The target was the DUF5329 domain-containing protein from Pseudoalteromonas.

Target sequence: MKFYLVMFILLNATYSLKSIASTAAEIQHLLTFIEMSHCQYERNGSLHSAYDAKQHISKKYHYYQDDIESAEDFIRLTASKSSLSGKPYLIHCRNSKPTKSSEWLLLELKAFRKQKK

Starting antibody Fv, numbered sequentially along each chain: VH: EVQLQESGPSLVKPSQTLSLTCSVTGDSSRVPGWSWIRKFPGNKLEYMGYITYQGDTVYHPSLKSRISITRDTSKNQYYLQLNSVTTEDTATYYCASALLDVWGAGTTVTVSS VL: DIVLTQSPATLSVTPGDSVSLSCRASQSVYGFLHWYQQKSHESPRLLIKYASTLNSGIPSRFSGSGSGTDFTLSINSVETEDFGMYFCQQSWSRPYTFGGGTKLEIK

Nothing was tested at the bench; all structures and effects on binding were model predictions.

The first variant carried heavy-chain Q54→P in CDR-H2, where the glutamine only grazed target S37. The predicted call for Q54→P was flat binding, and the starting sequence remained the working design. Proline lay loosely against target M36, S37 and R94, so one marginal contact had apparently been traded for others.

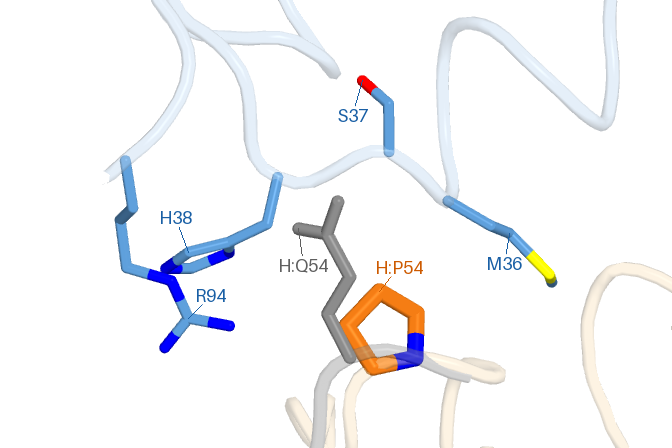
Heavy-chain Q54→P beside target M36, S37, H38 and R94, with the old side chain gray, the new one orange and the target's residues blue. These views use one predicted model apiece and draw its polar contacts as dashes; only those that persist from model to model count as bonds in the text.

Light-chain W92→F changed a CDR-L3 tryptophan that packed against target Q55, S58 and K59 and made backbone hydrogen bonds to K54 and Q55. On this prediction, W92→F made binding stronger, and it entered the working design. Phenylalanine kept both bonds and the Q55 packing and added a backbone bond to target Y51. Packing on S58 and K59 fell away, as did that of heavy-chain T52 on target M36 and light-chain Y96 on target E35. The smaller ring may have let the loop backbone sit more favorably against the target helix.

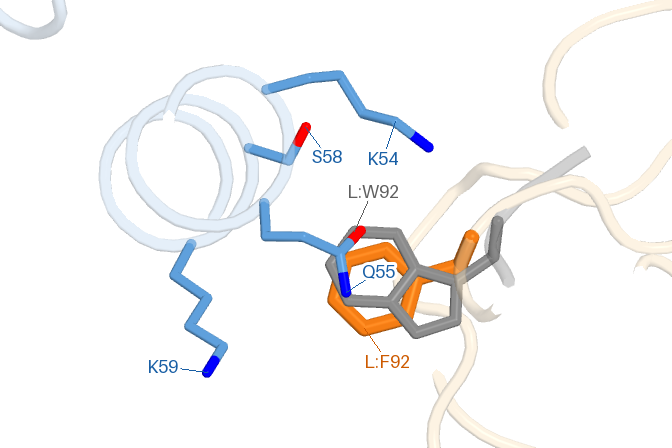
Light-chain W92→F with target K54, Q55, S58 and K59.

Next door, light-chain S93→R replaced a serine in faint contact with target Y51 and Q55. The takeaway for S93→R was that modelled binding held steady, and the serine stayed. Arginine brought its positive charge near target K59, also positive, and found no partner that would reward the longer side chain.

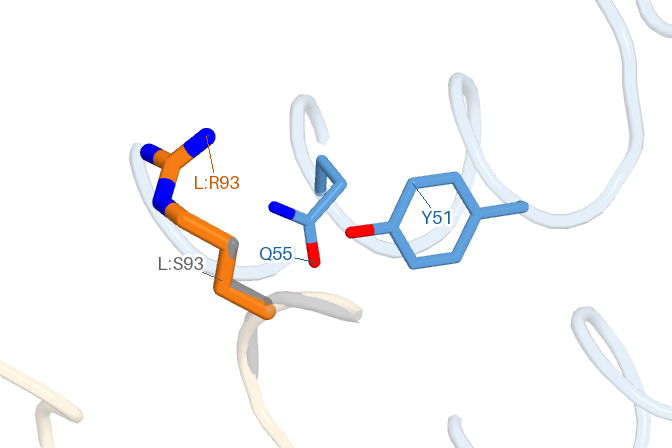
Light-chain S93→R with target Y51 and Q55.

Light-chain F32→W enlarged a CDR-L1 ring that rested on target K54 and S58. With F32→W applied, predicted binding went up, and the mutation joined F92 in the working design. Tryptophan retained both contacts, reached target L31 and formed a hydrogen bond to S58. The indole probably suited this spot because it offered both a broader nonpolar face and an NH donor, which phenylalanine lacks.

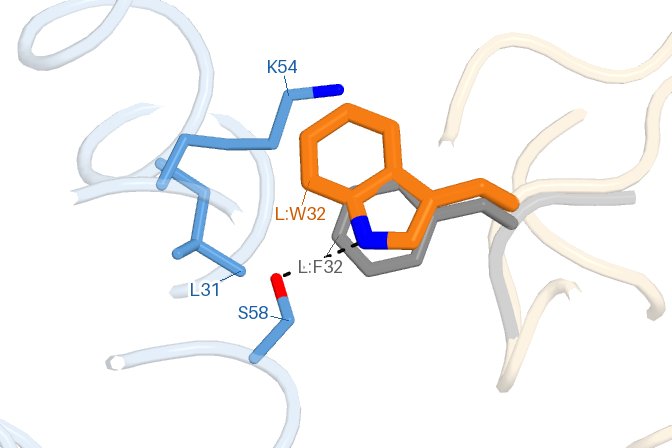
Light-chain F32→W with target L31, K54 and S58.

Light-chain S91→K altered a CDR-L3 residue whose contact was a backbone hydrogen bond to target K54. By the model's reckoning, the S91→K variant was a weaker binder than the working design, and it was dropped. The bond survived and lysine added nothing, so the contacts left the loss unexplained. A long, charged side chain may have been hard to accommodate where a small serine had fitted.

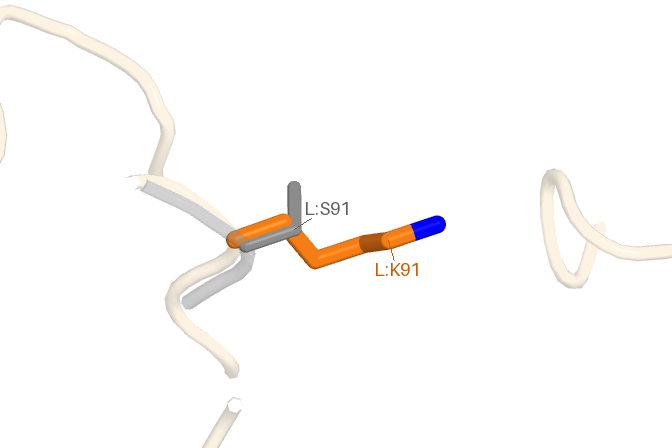
Light-chain S91→K, with no target residue near enough to be drawn.

Light-chain Y50→G removed a CDR-L2 side chain that lay against target Q28 and hydrogen-bonded to target T32. Binding of the Y50→G variant was computed to be on par with that of the working design, which kept its tyrosine. Glycine only brushed Q28, and the hydrogen bond from light-chain T53 to Q28 also disappeared. That so much could go at little cost suggested these contacts contributed modestly.

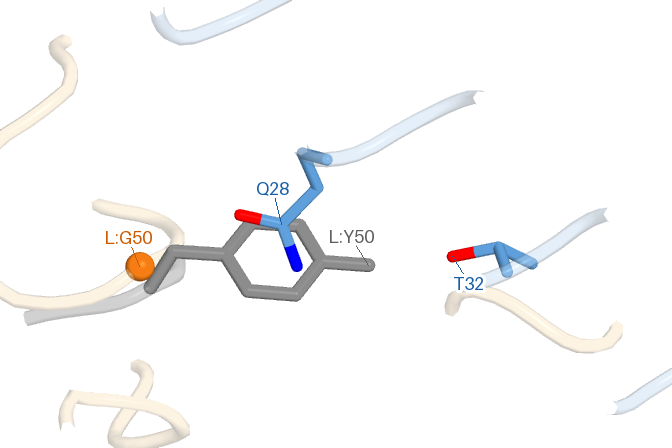
Light-chain Y50→G with target Q28 and T32.

Light-chain S93→R was then tried on the design that now included W32, with the serine still just skimming target Y51 and Q55. This time the predicted call was binding sharply down, and the mutation was discarded. Arginine made the same faint contacts as serine, which gave no explanation for the drop. A mutation that had looked neutral on one background could not be assumed harmless on another.

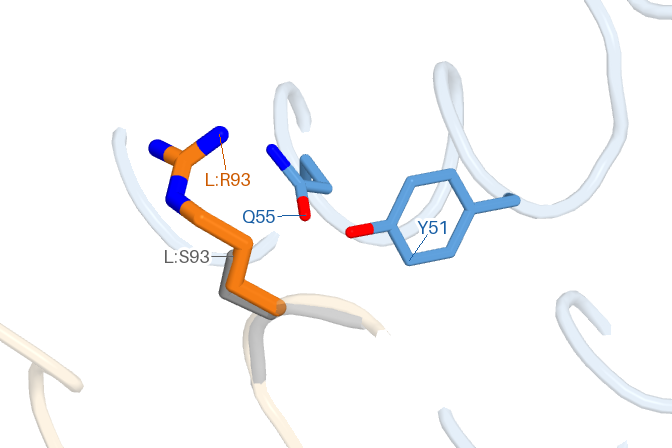
Light-chain S93→R with target Y51 and Q55.

Light-chain Y30→M swapped out a CDR-L1 tyrosine that packed against target K59 and H62. On this prediction, Y30→M made binding much weaker, so tyrosine was retained. Methionine touched both residues plus target S58, and light-chain F92 made a backbone bond to target Y51 that the working design then lacked, but the whole binder shifted on the target. A flexible chain may have been a poor substitute for the flat ring in holding the original orientation.

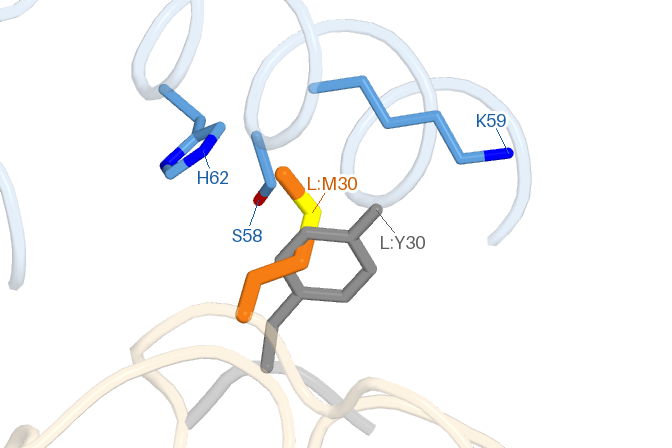
Light-chain Y30→M with target S58, K59 and H62.

Heavy-chain V58→N put a polar amide in place of a CDR-H2 valine that was barely in reach of target H38. The takeaway for V58→N was that predicted binding deteriorated, and it was not kept. Asparagine made no lasting contact with the target. Elsewhere, heavy-chain Q54 gained packing on target H38 and light-chain F92 on target S58, while light-chain Y50 lost its bond to target T32. The effect was probably indirect, perhaps through valine's support of the surrounding strand.

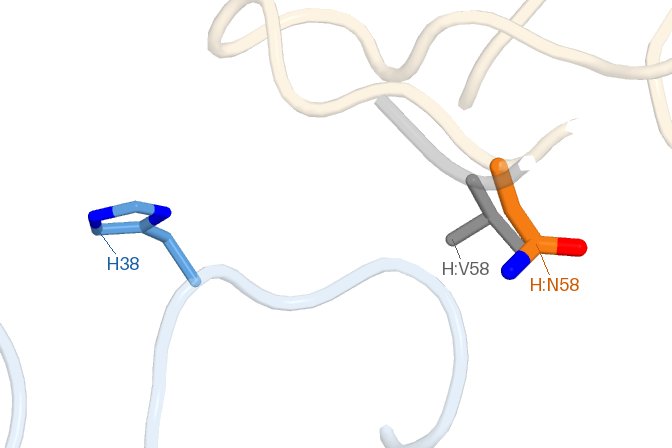
Heavy-chain V58→N with target H38.

Heavy-chain R30→M replaced a CDR-H1 arginine that both packed against and hydrogen-bonded to target Q115. With R30→M applied, modelled binding went down, and arginine stayed. Methionine lay against target F112 and Q115 but made no hydrogen bond, and the bond from light-chain Y50 to target T32 was lost too. Extra nonpolar contact seemingly did not compensate for a charged, hydrogen-bonding group, which in the starting design had also formed a salt bridge with target E108.

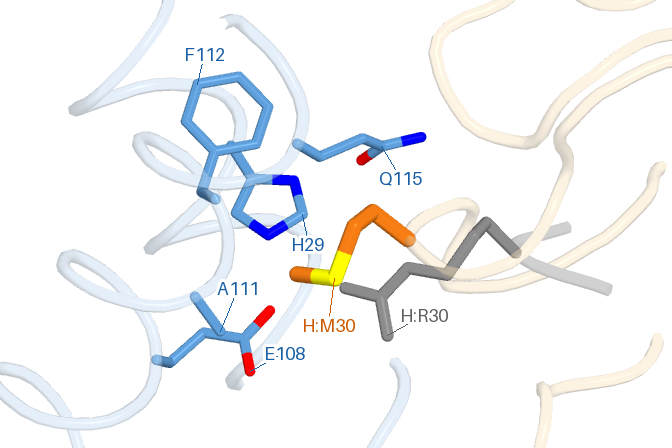
Heavy-chain R30→M with target H29, E108, A111, F112 and Q115.

Light-chain Y30→W put a larger aromatic in place of the tyrosine lying on target K59 and H62. By the model's reckoning, the Y30→W variant was a far weaker binder than the working design, and it was set aside. Tryptophan packed against the same residues; heavy-chain Y50 gained a hydrogen bond to target E35, and light-chain T53 lost its bond to target Q28. These changes hardly accounted for so large a fall. Together with the methionine result, it suggested a need for tyrosine's particular shape or hydroxyl.

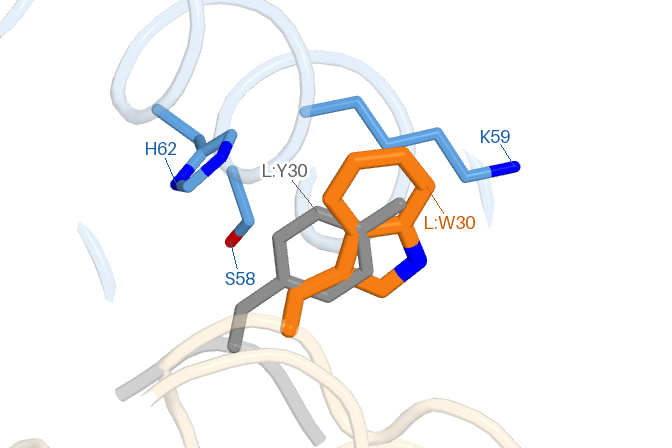
Light-chain Y30→W with target S58, K59 and H62.

Heavy-chain P32→I changed a CDR-H1 proline that sat against target M36. Binding of the P32→I variant was computed to be much weaker than that of the working design, so proline remained. Isoleucine covered more of the target, touching T32, F33 and M36. Heavy-chain Y50 also bonded to target E35, and light-chain K49 and Y50 gained packing on target Q28 and Y61, respectively. However, the hydrogen bonds from heavy-chain R30 to target Q115 and light-chain Y50 to target T32 broke. Proline's constraint on the loop may have mattered more than the added surface.

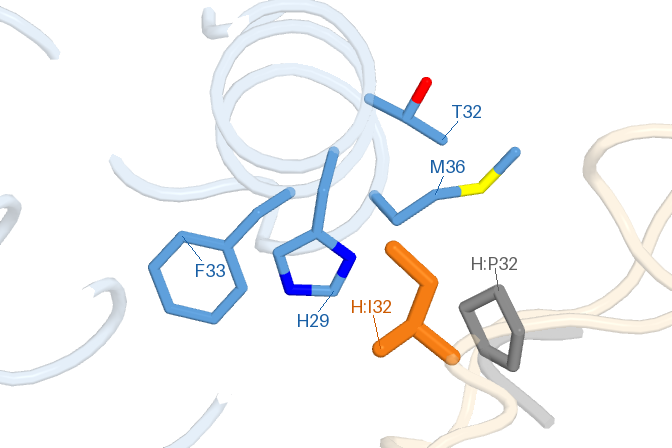
Heavy-chain P32→I with target H29, T32, F33 and M36.

Heavy-chain R30→L returned to the arginine that packed and hydrogen-bonded at target Q115. The predicted call for R30→L was binding down, and the working design was unchanged. Leucine preserved the packing without the bond. Like methionine, it pointed to a preference for a polar or charged tip here.

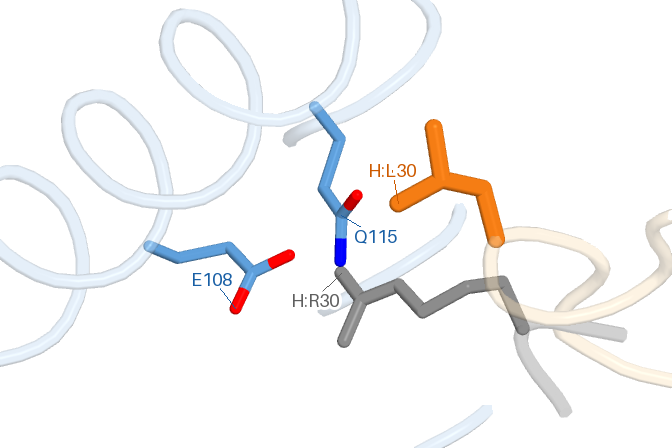
Heavy-chain R30→L with target E108 and Q115.

Heavy-chain V58→Y placed a large ring where valine had only grazed target H38. On this prediction, V58→Y made binding weaker, and it was rejected. Tyrosine found no stable contact with the target. Heavy-chain Y50 gained a bond to target E35 and light-chain F92 packed on target S58, but the salt bridge from light-chain R94 to E35 was lost, along with the bonds from heavy-chain R30 to target Q115 and light-chain T53 to target Q28. As with asparagine, replacing the compact, branched valine seemed to disturb the interface indirectly.

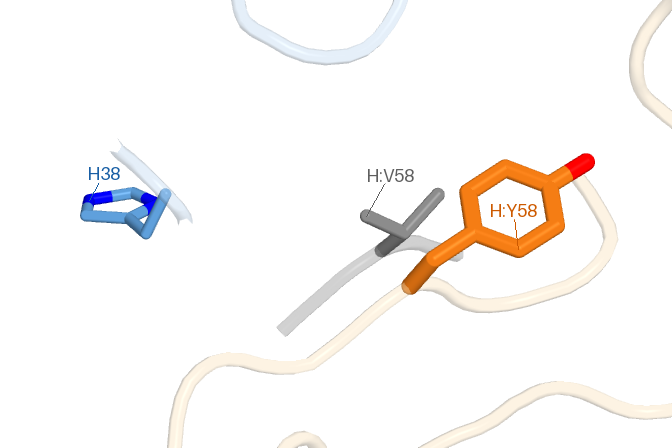
Heavy-chain V58→Y with target H38.

Light-chain T53→S removed a methyl group from the CDR-L2 threonine that hydrogen-bonded to target Q28. The takeaway for T53→S was that modelled binding deteriorated, so threonine stayed. Serine lost the bond and only brushed target A24; light-chain Y50 lost its bond to target T32, while heavy-chain Y50 gained one to target E35. The methyl may have helped position the hydroxyl, although Y50→G had shed the same two bonds at little cost, so their loss was unlikely to be the whole reason.

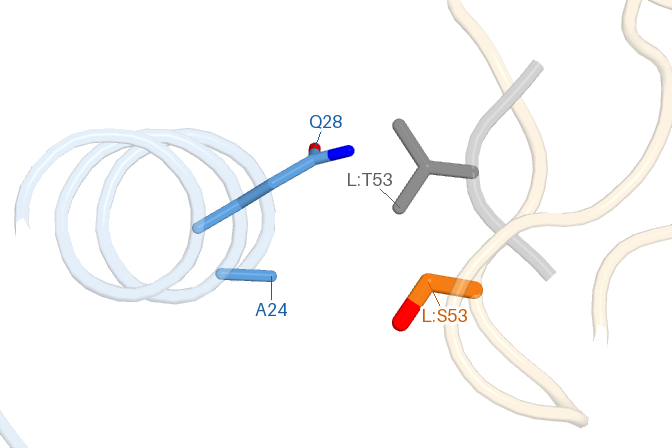
Light-chain T53→S with target A24 and Q28.

Heavy-chain A98→V enlarged a CDR-H3 alanine that, in the working design, scarcely reached target M36. With A98→V applied, predicted binding went up, and the mutation was adopted. Valine packed against M36, and heavy-chain Y50 gained a hydrogen bond to target H38. The two extra methyl groups probably filled a small gap beside the nonpolar methionine.

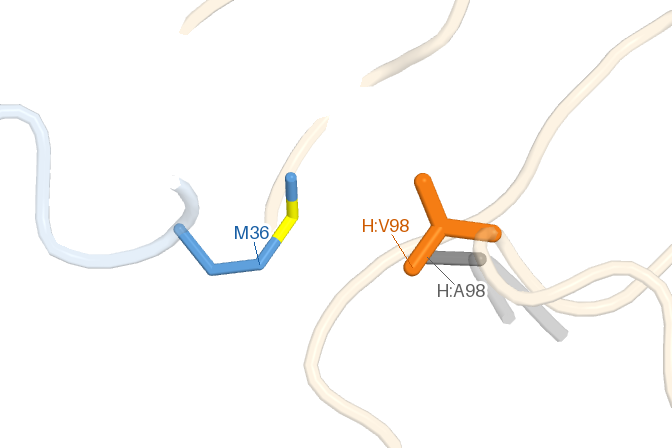
Heavy-chain A98→V with target M36.

The best design overall combined light-chain W92→F and F32→W with heavy-chain A98→V. It was predicted to bind far better than the starting design, with a confidently modelled interface.

Final sequences: VH: EVQLQESGPSLVKPSQTLSLTCSVTGDSSRVPGWSWIRKFPGNKLEYMGYITYQGDTVYHPSLKSRISITRDTSKNQYYLQLNSVTTEDTATYYCASVLLDVWGAGTTVTVSS VL: DIVLTQSPATLSVTPGDSVSLSCRASQSVYGWLHWYQQKSHESPRLLIKYASTLNSGIPSRFSGSGSGTDFTLSINSVETEDFGMYFCQQSFSRPYTFGGGTKLEIK

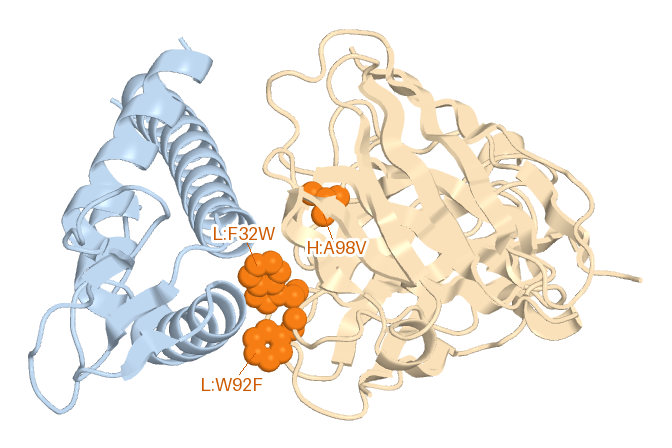
The whole final complex, with the target pale blue, the binder pale orange and the side chains that differ from the start shown as orange spheres.

On this largely helical site, the predictions favored close nonpolar packing around target M36, supplied by heavy-chain P32, Y50 and V98, with heavy-chain L99 on target T32. Along the target helix from Y51 to H62, they favored a specific aromatic at each of three light-chain positions: tyrosine at 30 against K59 and H62, tryptophan at 32 against K54, S58 and nearby L31, and phenylalanine at 92 against Q55 and K59. Backbone hydrogen bonds from light-chain S91, F92 and R94 secured the same helix.

Polar partners completed the modelled interface. Target E35 took a salt bridge from light-chain R94 and a hydrogen bond from light-chain Y96, while the target's own R94 paired with heavy-chain D56 and Q54. The predictions also preferred arginine at heavy-chain 30, beside target Q115, and threonine at light-chain 53, beside target Q28, whereas heavy-chain 54 tolerated proline and light-chain 50 tolerated glycine. They argued against long, positive side chains at light-chain 91 and 93, nonpolar replacements at heavy-chain 30, and the substitutions tried for light-chain Y30 and heavy-chain P32 and V58, even when those touched more of the target.